Side-chain changes at the interface of a minibinder with ribosomal protein uL18

The binder covers a largely basic surface of the large ribosomal subunit protein uL18 from a Marinimicrobia bacterium. Lysines and arginines project from a strand, from helices and from the loops around them, while one loop presents a tyrosine, a proline and a histidine against which other side chains can rest. The binder is a helical minibinder of 71 residues. All structures described here are predictions, and every effect on binding is computed from them rather than measured.

Target sequence: MGHHKSIIKRKERRRNRSKKTSFANPKRNRLVIHRSLKHFEAQIINDFEGHTVLSSSSKGKDLRSKLKNLKSKIDLSIKVGEDLAIKAKKMKIKSVVLDRNSYPYHGRVKAFVESARKNGLNL

Starting binder sequence: QSMMERIADRLIELLKEAIDYIERREDSKEQEIIDDKANKLLYDIEEGPYSLRTFREAIYYIRRLLRLIAQ

Computed backbone of the complex, before any changes:
Amino acid sequence: MGHHKSIIKRKERRRNRSKKTSFANPKRNRLVIHRSLKHFEAQIINDFEGHTVLSSSSKGKDLRSKLKNLKSKIDLSIKVGEDLAIKAKKMKIKSVVLDRNSYPYHGRVKAFVESARKNGLNL
Amino acid sequence: QSMMERIADRLIELLKEAIDYIERREDSKEQEIIDDKANKLLYDIEEGPYSLRTFREAIYYIRRLLRLIAQ
């Protein structure tokens, strides 16, 4: 009973996520991530008004001292997640919808998201 | 569970390990290419549908990383 149903639900979730993204939260700002070789960046965007509300970037001057001695991409993503969540709190943004930009929920992206959650951002 | 699903689960596991290895250290240009491809392949395999081409590509980049590590 449960074994067969669990497999079916897993397949349906995979297809539904890729084919039909519910815009069930049009009232919430969208968190978009960008990653490159050495850097991790994130933006909170108000799609209704069409502008970026805030951003955090490992290239940013405000993070440079905090990132100076970090050796791993994971640690860098954690700091960006922390910084984004702190900025969001100051802007009274409590909840966002994550746009993973077709990245898997693993590695740098996972570290970023979990750090943002730990620092109070609902996503 | 079909054979394709079992293979996909194993490839997902290997891709995650490759990503963890690369992203926990300073990487070279070669490893960055592998990291980028591994992330895209992991996303594609997790979201489906499965394809033999995607599975072959995942195996190729996992092997490519192993060769670099063995140096």

In the binder's first helix, K16, I19 and D20 gather around target H106, while E23 forms a salt bridge with target R35 and hydrogen bonds with the backbone of K73, I74 and R108. D27, in the binder's following loop, pairs with target K73. From the second helix, E32 lies against target L37, D35 and N39 engage target R35, and N39, L42 and Y43 cover target P104. Each variant is compared with the working design, the best obtained up to that point, which is initially this starting sequence.

1. Per the model, E46H probably impairs recognition of the target severely. The original glutamate, in the binder's second helix, only grazes target P104, yet with histidine the binder can no longer be placed reliably. So slight a contact does not explain the result, although losing negative charge near a basic surface may contribute.

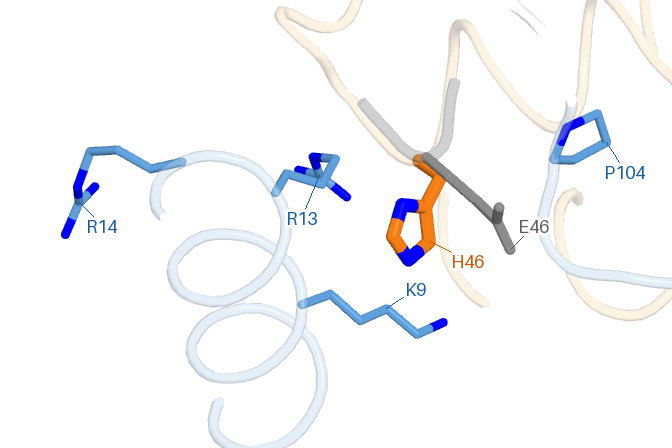
E46H is shown with target K9, R13, R14 and P104, with the old side chain in gray, the new one in orange and target residues in blue. The close-ups each come from a single predicted structure, whose polar contacts are dashed; the text goes by what most predictions agree on, which may be fewer bonds.

2. The I19F/D27V variant is predicted to bind far worse. I19 rests against target H106 and D27 forms a salt bridge with target K73, whereas the variant yields no dependable complex. Phenylalanine may be too bulky beside the histidine ring, and valine cannot pair with a lysine, but the two effects are not separable here.

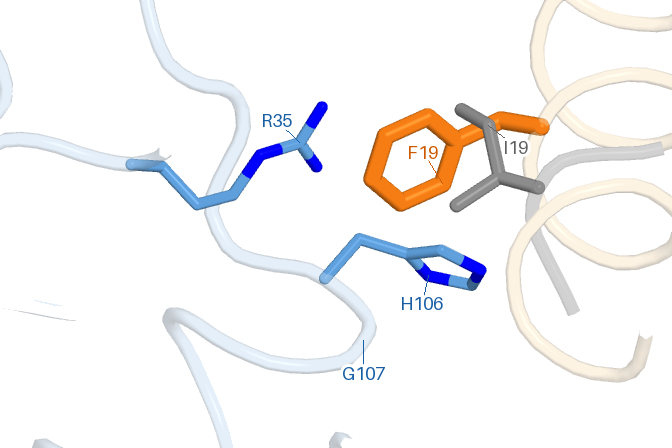
I19F is shown with target R35, H106 and G107.

3. The computed effect of K16N is to weaken binding greatly. This first-helix lysine lies along target H106 and shares a hydrogen bond with it through the backbone. The shorter asparagine plausibly lacks the aliphatic length to cover the ring, though the resulting complex is too uncertain to confirm this.

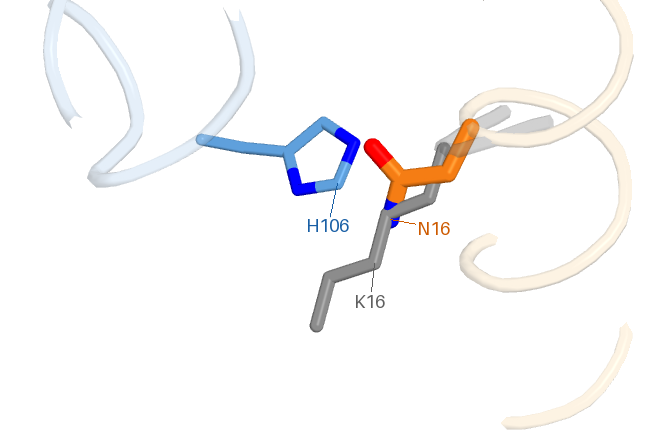
K16N is laid onto the earlier design's pose beside target H106.

4. Per the model, K29D/E32D probably boosts affinity for the target. Both positions lie early in the second helix, where K29 has no stable partner and E32 leans on target L37. Afterwards both aspartates form salt bridges with target K38, and D32 also reaches K73. Replacing a positive charge with a negative one seems to suit these lysines, although neither change is tested alone. Both enter the working design.

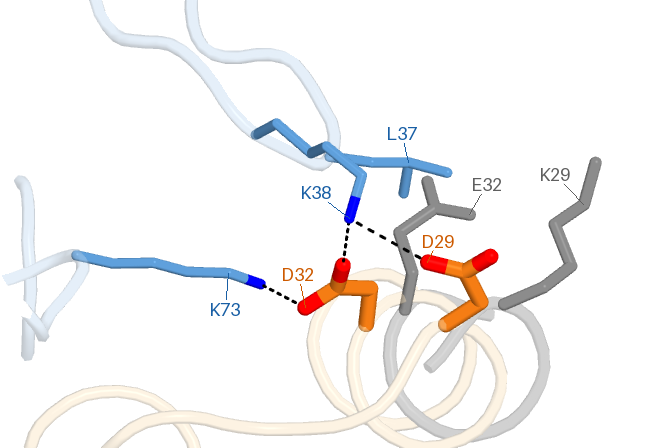
K29D and E32D are shown with target L37, K38 and K73.

5. As a result of I19M/E26M, much of the predicted affinity is lost. The changes replace the branched side chain against target H106 and a loop glutamate that forms a salt bridge with target K71, and no credible binding arrangement remains. Methionine is more flexible than the first and lacks the charge of the second, so either could be responsible.

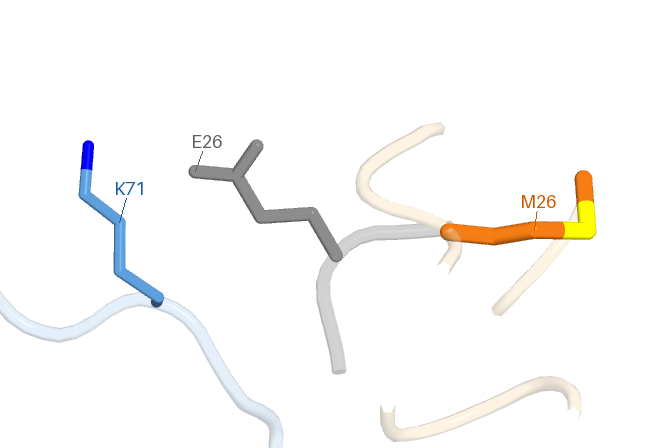
E26M is laid onto the earlier design's pose beside target K71.

6. The model indicates that E23V/E46Y probably impairs recognition to a large degree, leaving the binder's position unresolved. Valine cannot reproduce the salt bridge from E23 to target R35, and offers less reach toward K73, I74 and R108. However, the variant also gives up E46, near target P104, whose replacement is already costly in variant 1.

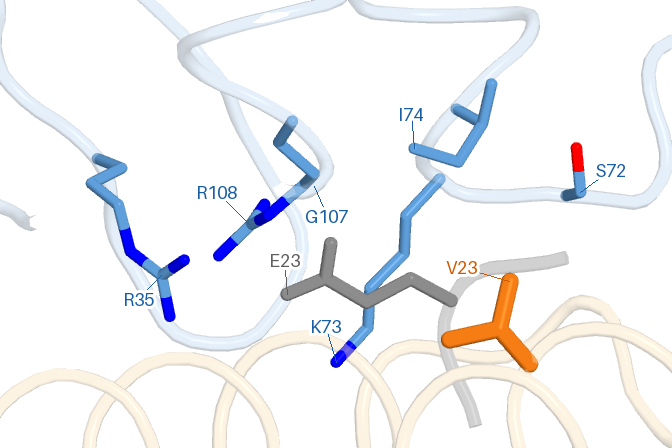
E23V is laid onto the earlier design's pose among target R35, K73, I74 and R108.

7. For N39E/E57R, the modelled interface binds far worse. N39 hydrogen bonds to target R35 and fits against both R35 and P104, while E57, in the third helix, has no lasting contact. Glutamate might seem a natural partner for the arginine, but it may be too long for this space. With no trustworthy complex and a second change present, that remains an inference.

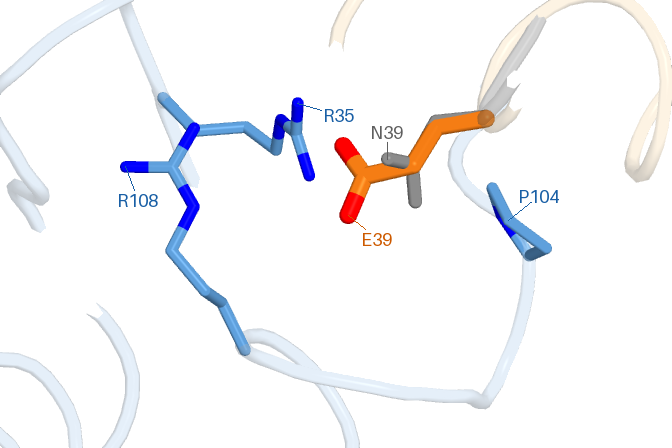
N39E is laid onto the earlier design's pose with target R35, P104 and R108.

8. What N39S does to predicted binding is strengthen it greatly. Serine keeps the hydrogen bond to target R35 and the contact with P104, but no longer presses against the arginine. Elsewhere, binder D20 settles against target H106 and binder D35 gains a salt bridge with target R108, while E23 loses its close fit with target K73. A smaller polar residue probably lets the helices seat more favorably. The change is carried forward.

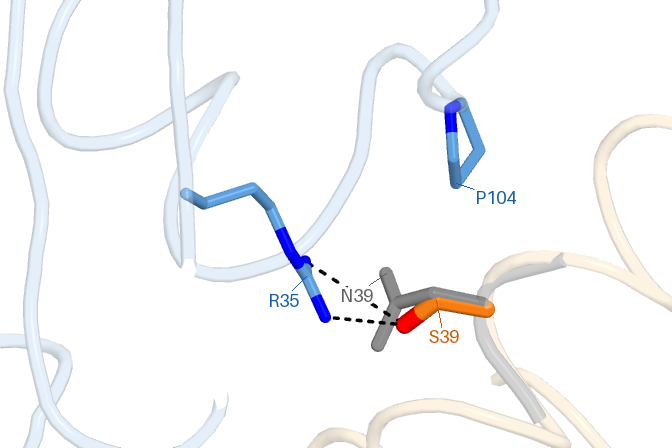
N39S is shown with target R35 and P104, with the old binder laid onto the new pose.

9. According to the model, D27S/P49R probably raises affinity. Of these loop positions, 27 trades its salt bridge with target K73 for a faint contact, and 49 loses its light touch on target I7 and I8. Binder E47 also loses a salt bridge with target R100, and binder Y50 its contact with target I8. These losses do not explain the gain. Both changes join the working design.

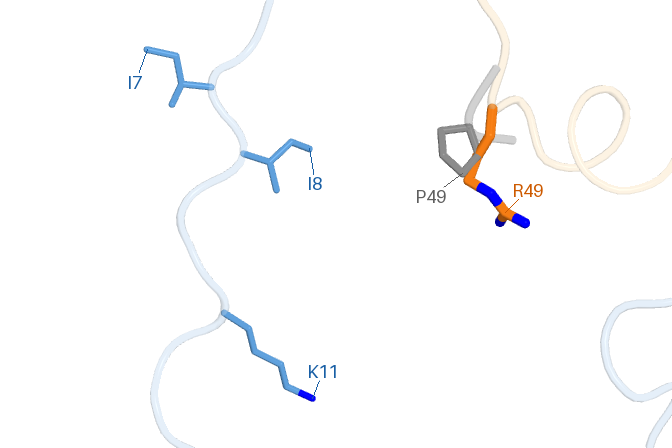
P49R is shown with target I7, I8 and K11.

10. With I19N/R25Y, computed affinity falls sharply. Asparagine still meets target H106, and tyrosine, in the binder's loop, skims target K71 and S72 as the arginine does. Binder D36 gains a salt bridge with target R35, but D20 no longer lies snugly against H106. A polar residue at 19 may support the histidine less well than isoleucine, although the tyrosine could share the cost.

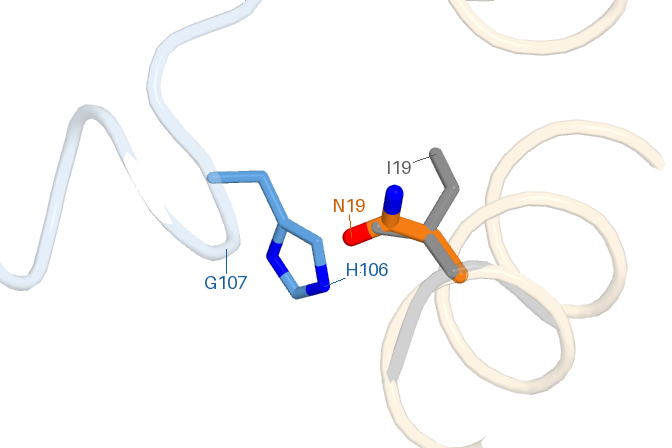
I19N is shown with target H106 and G107.

11. Per the model, E23T/D35W probably impairs recognition severely. In the working design E23 forms salt bridges with target R35 and R108, and D35 with target K73; the variant has no well-defined placement. Removing both carboxylates from this basic cluster is a likely cause, perhaps compounded by the bulk of tryptophan.

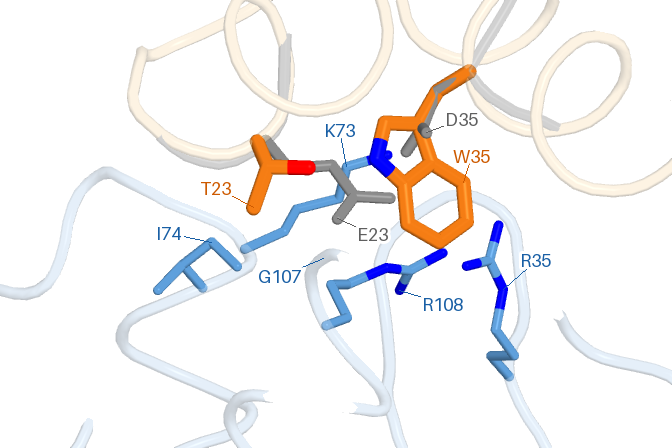
E23T and D35W are laid onto the earlier design's pose among target R35, K73, I74 and R108.

12. The R25I/E46A variant is expected to bind far worse. Isoleucine keeps the glancing contacts with target K71 and S72 and adds one with K73, while alanine loses the marginal contact with target P104. These differences are too small to account for the outcome, though it agrees with the earlier sensitivity of binder position 46.

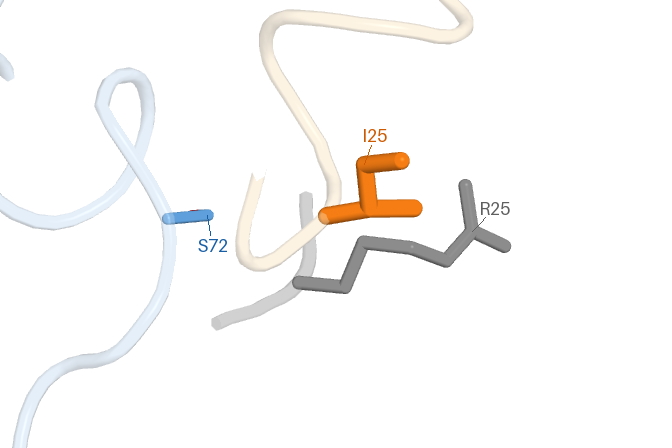
R25I is shown with target S72.

13. R25D leaves predicted binding about as it is. Aspartate, like arginine, only brushes target K71 and S72, and the change is not retained. Tolerance of a charge reversal suggests that the accompanying changes matter more in variants 10 and 12, although tyrosine and isoleucine need not behave like aspartate.

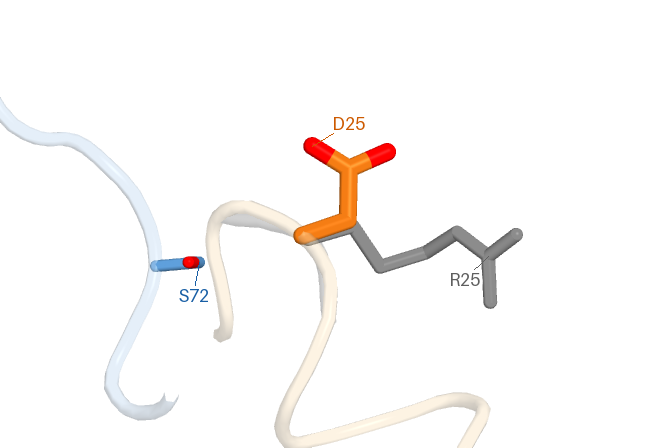
R25D is shown with target S72, with the old binder laid onto the new pose.

14. In the model, E23Q probably lowers affinity by a wide margin. Glutamine preserves the hydrogen bonds to the backbone of target K73, I74 and R108 and still nestles against I74 and R108, but the salt bridges with R35 and R108 disappear. A new bridge between binder E47 and target R17 does not compensate. Because the two side chains are so alike in shape, the comparison points to the charge itself.

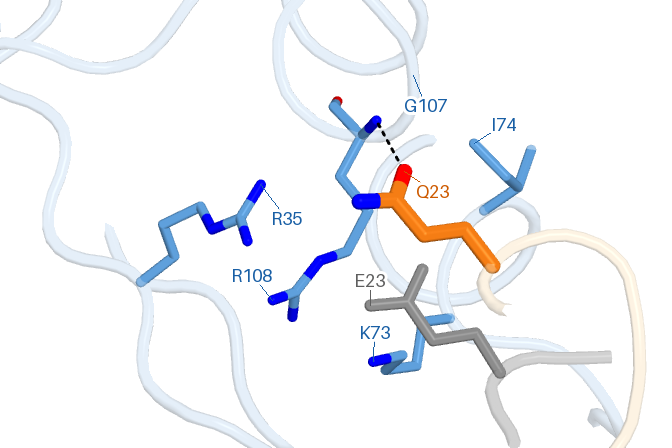
E23Q is shown with target R35, K73, I74 and R108.

15. As a result of I33K, modelled affinity is neither appreciably gained nor lost. Either side chain makes only passing contact with target L37, suggesting that this second-helix position lies at the rim of the interface. The working design keeps isoleucine.

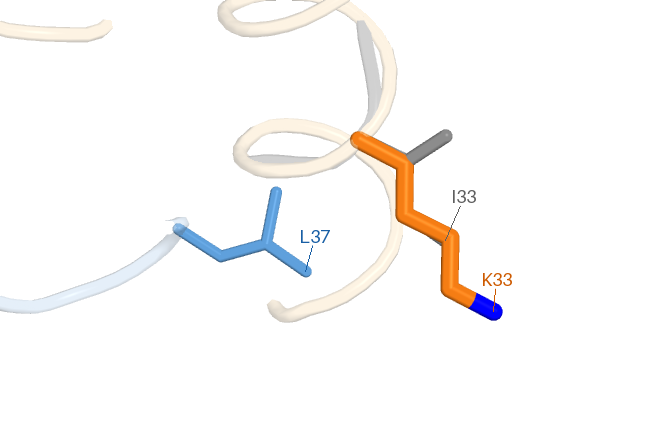
I33K is shown with target L37, with the old binder laid onto the new pose.

16. Per the model, E23W/L42I probably impairs recognition greatly, and no reliable complex emerges. Tryptophan puts a large neutral ring where glutamate pairs with target R35 and R108, and isoleucine shifts the branch point of a side chain resting on target P104 and H106. Variant 14 suggests that the lost charge could suffice, so the effect of L42I remains unknown.

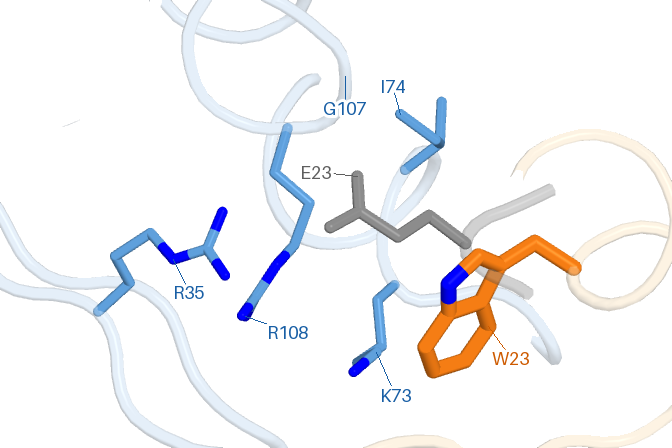
E23W is laid onto the earlier design's pose among target R35, K73, I74 and R108.

The best design overall is variant 9, which carries D27S/K29D/E32D/N39S/P49R and is predicted to bind far better than the start, through a confidently modelled interface.

Final binder sequence: QSMMERIADRLIELLKEAIDYIERRESSDEQDIIDDKASKLLYDIEEGRYSLRTFREAIYYIRRLLRLIAQ

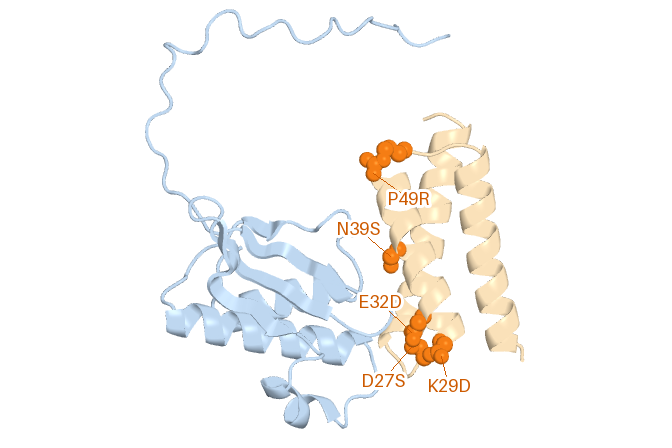
The final complex is shown with the target in pale blue, the binder in pale orange and the side chains that differ from the start as orange spheres.

The predictions favor a binder that meets this target's basic residues with well-placed carboxylates. The clearest case is glutamate at 23, which pairs with target R35 and R108 while its backbone bonds to that of K73 and I74. Aspartates at 29, 32 and 35 extend the pairing to target K38 and K73. At 39, between target R35 and P104, a small hydrogen-bonding serine is preferred to asparagine. Around target H106 and P104, the favored design keeps the long K16, the branched hydrophobic I19 and L42, the hydrogen-bonding D20 and the aromatic Y43, although of these only position 16 is tested alone.

The predictions argue against neutralizing binder position 23, shortening K16 to asparagine or replacing E46, despite its slight contact. Less directly, they disfavor exchanging I19 or lengthening the side chain at 39. Peripheral positions tolerate R25D and I33K, so the placement of a charge appears to matter more than the binder's net charge.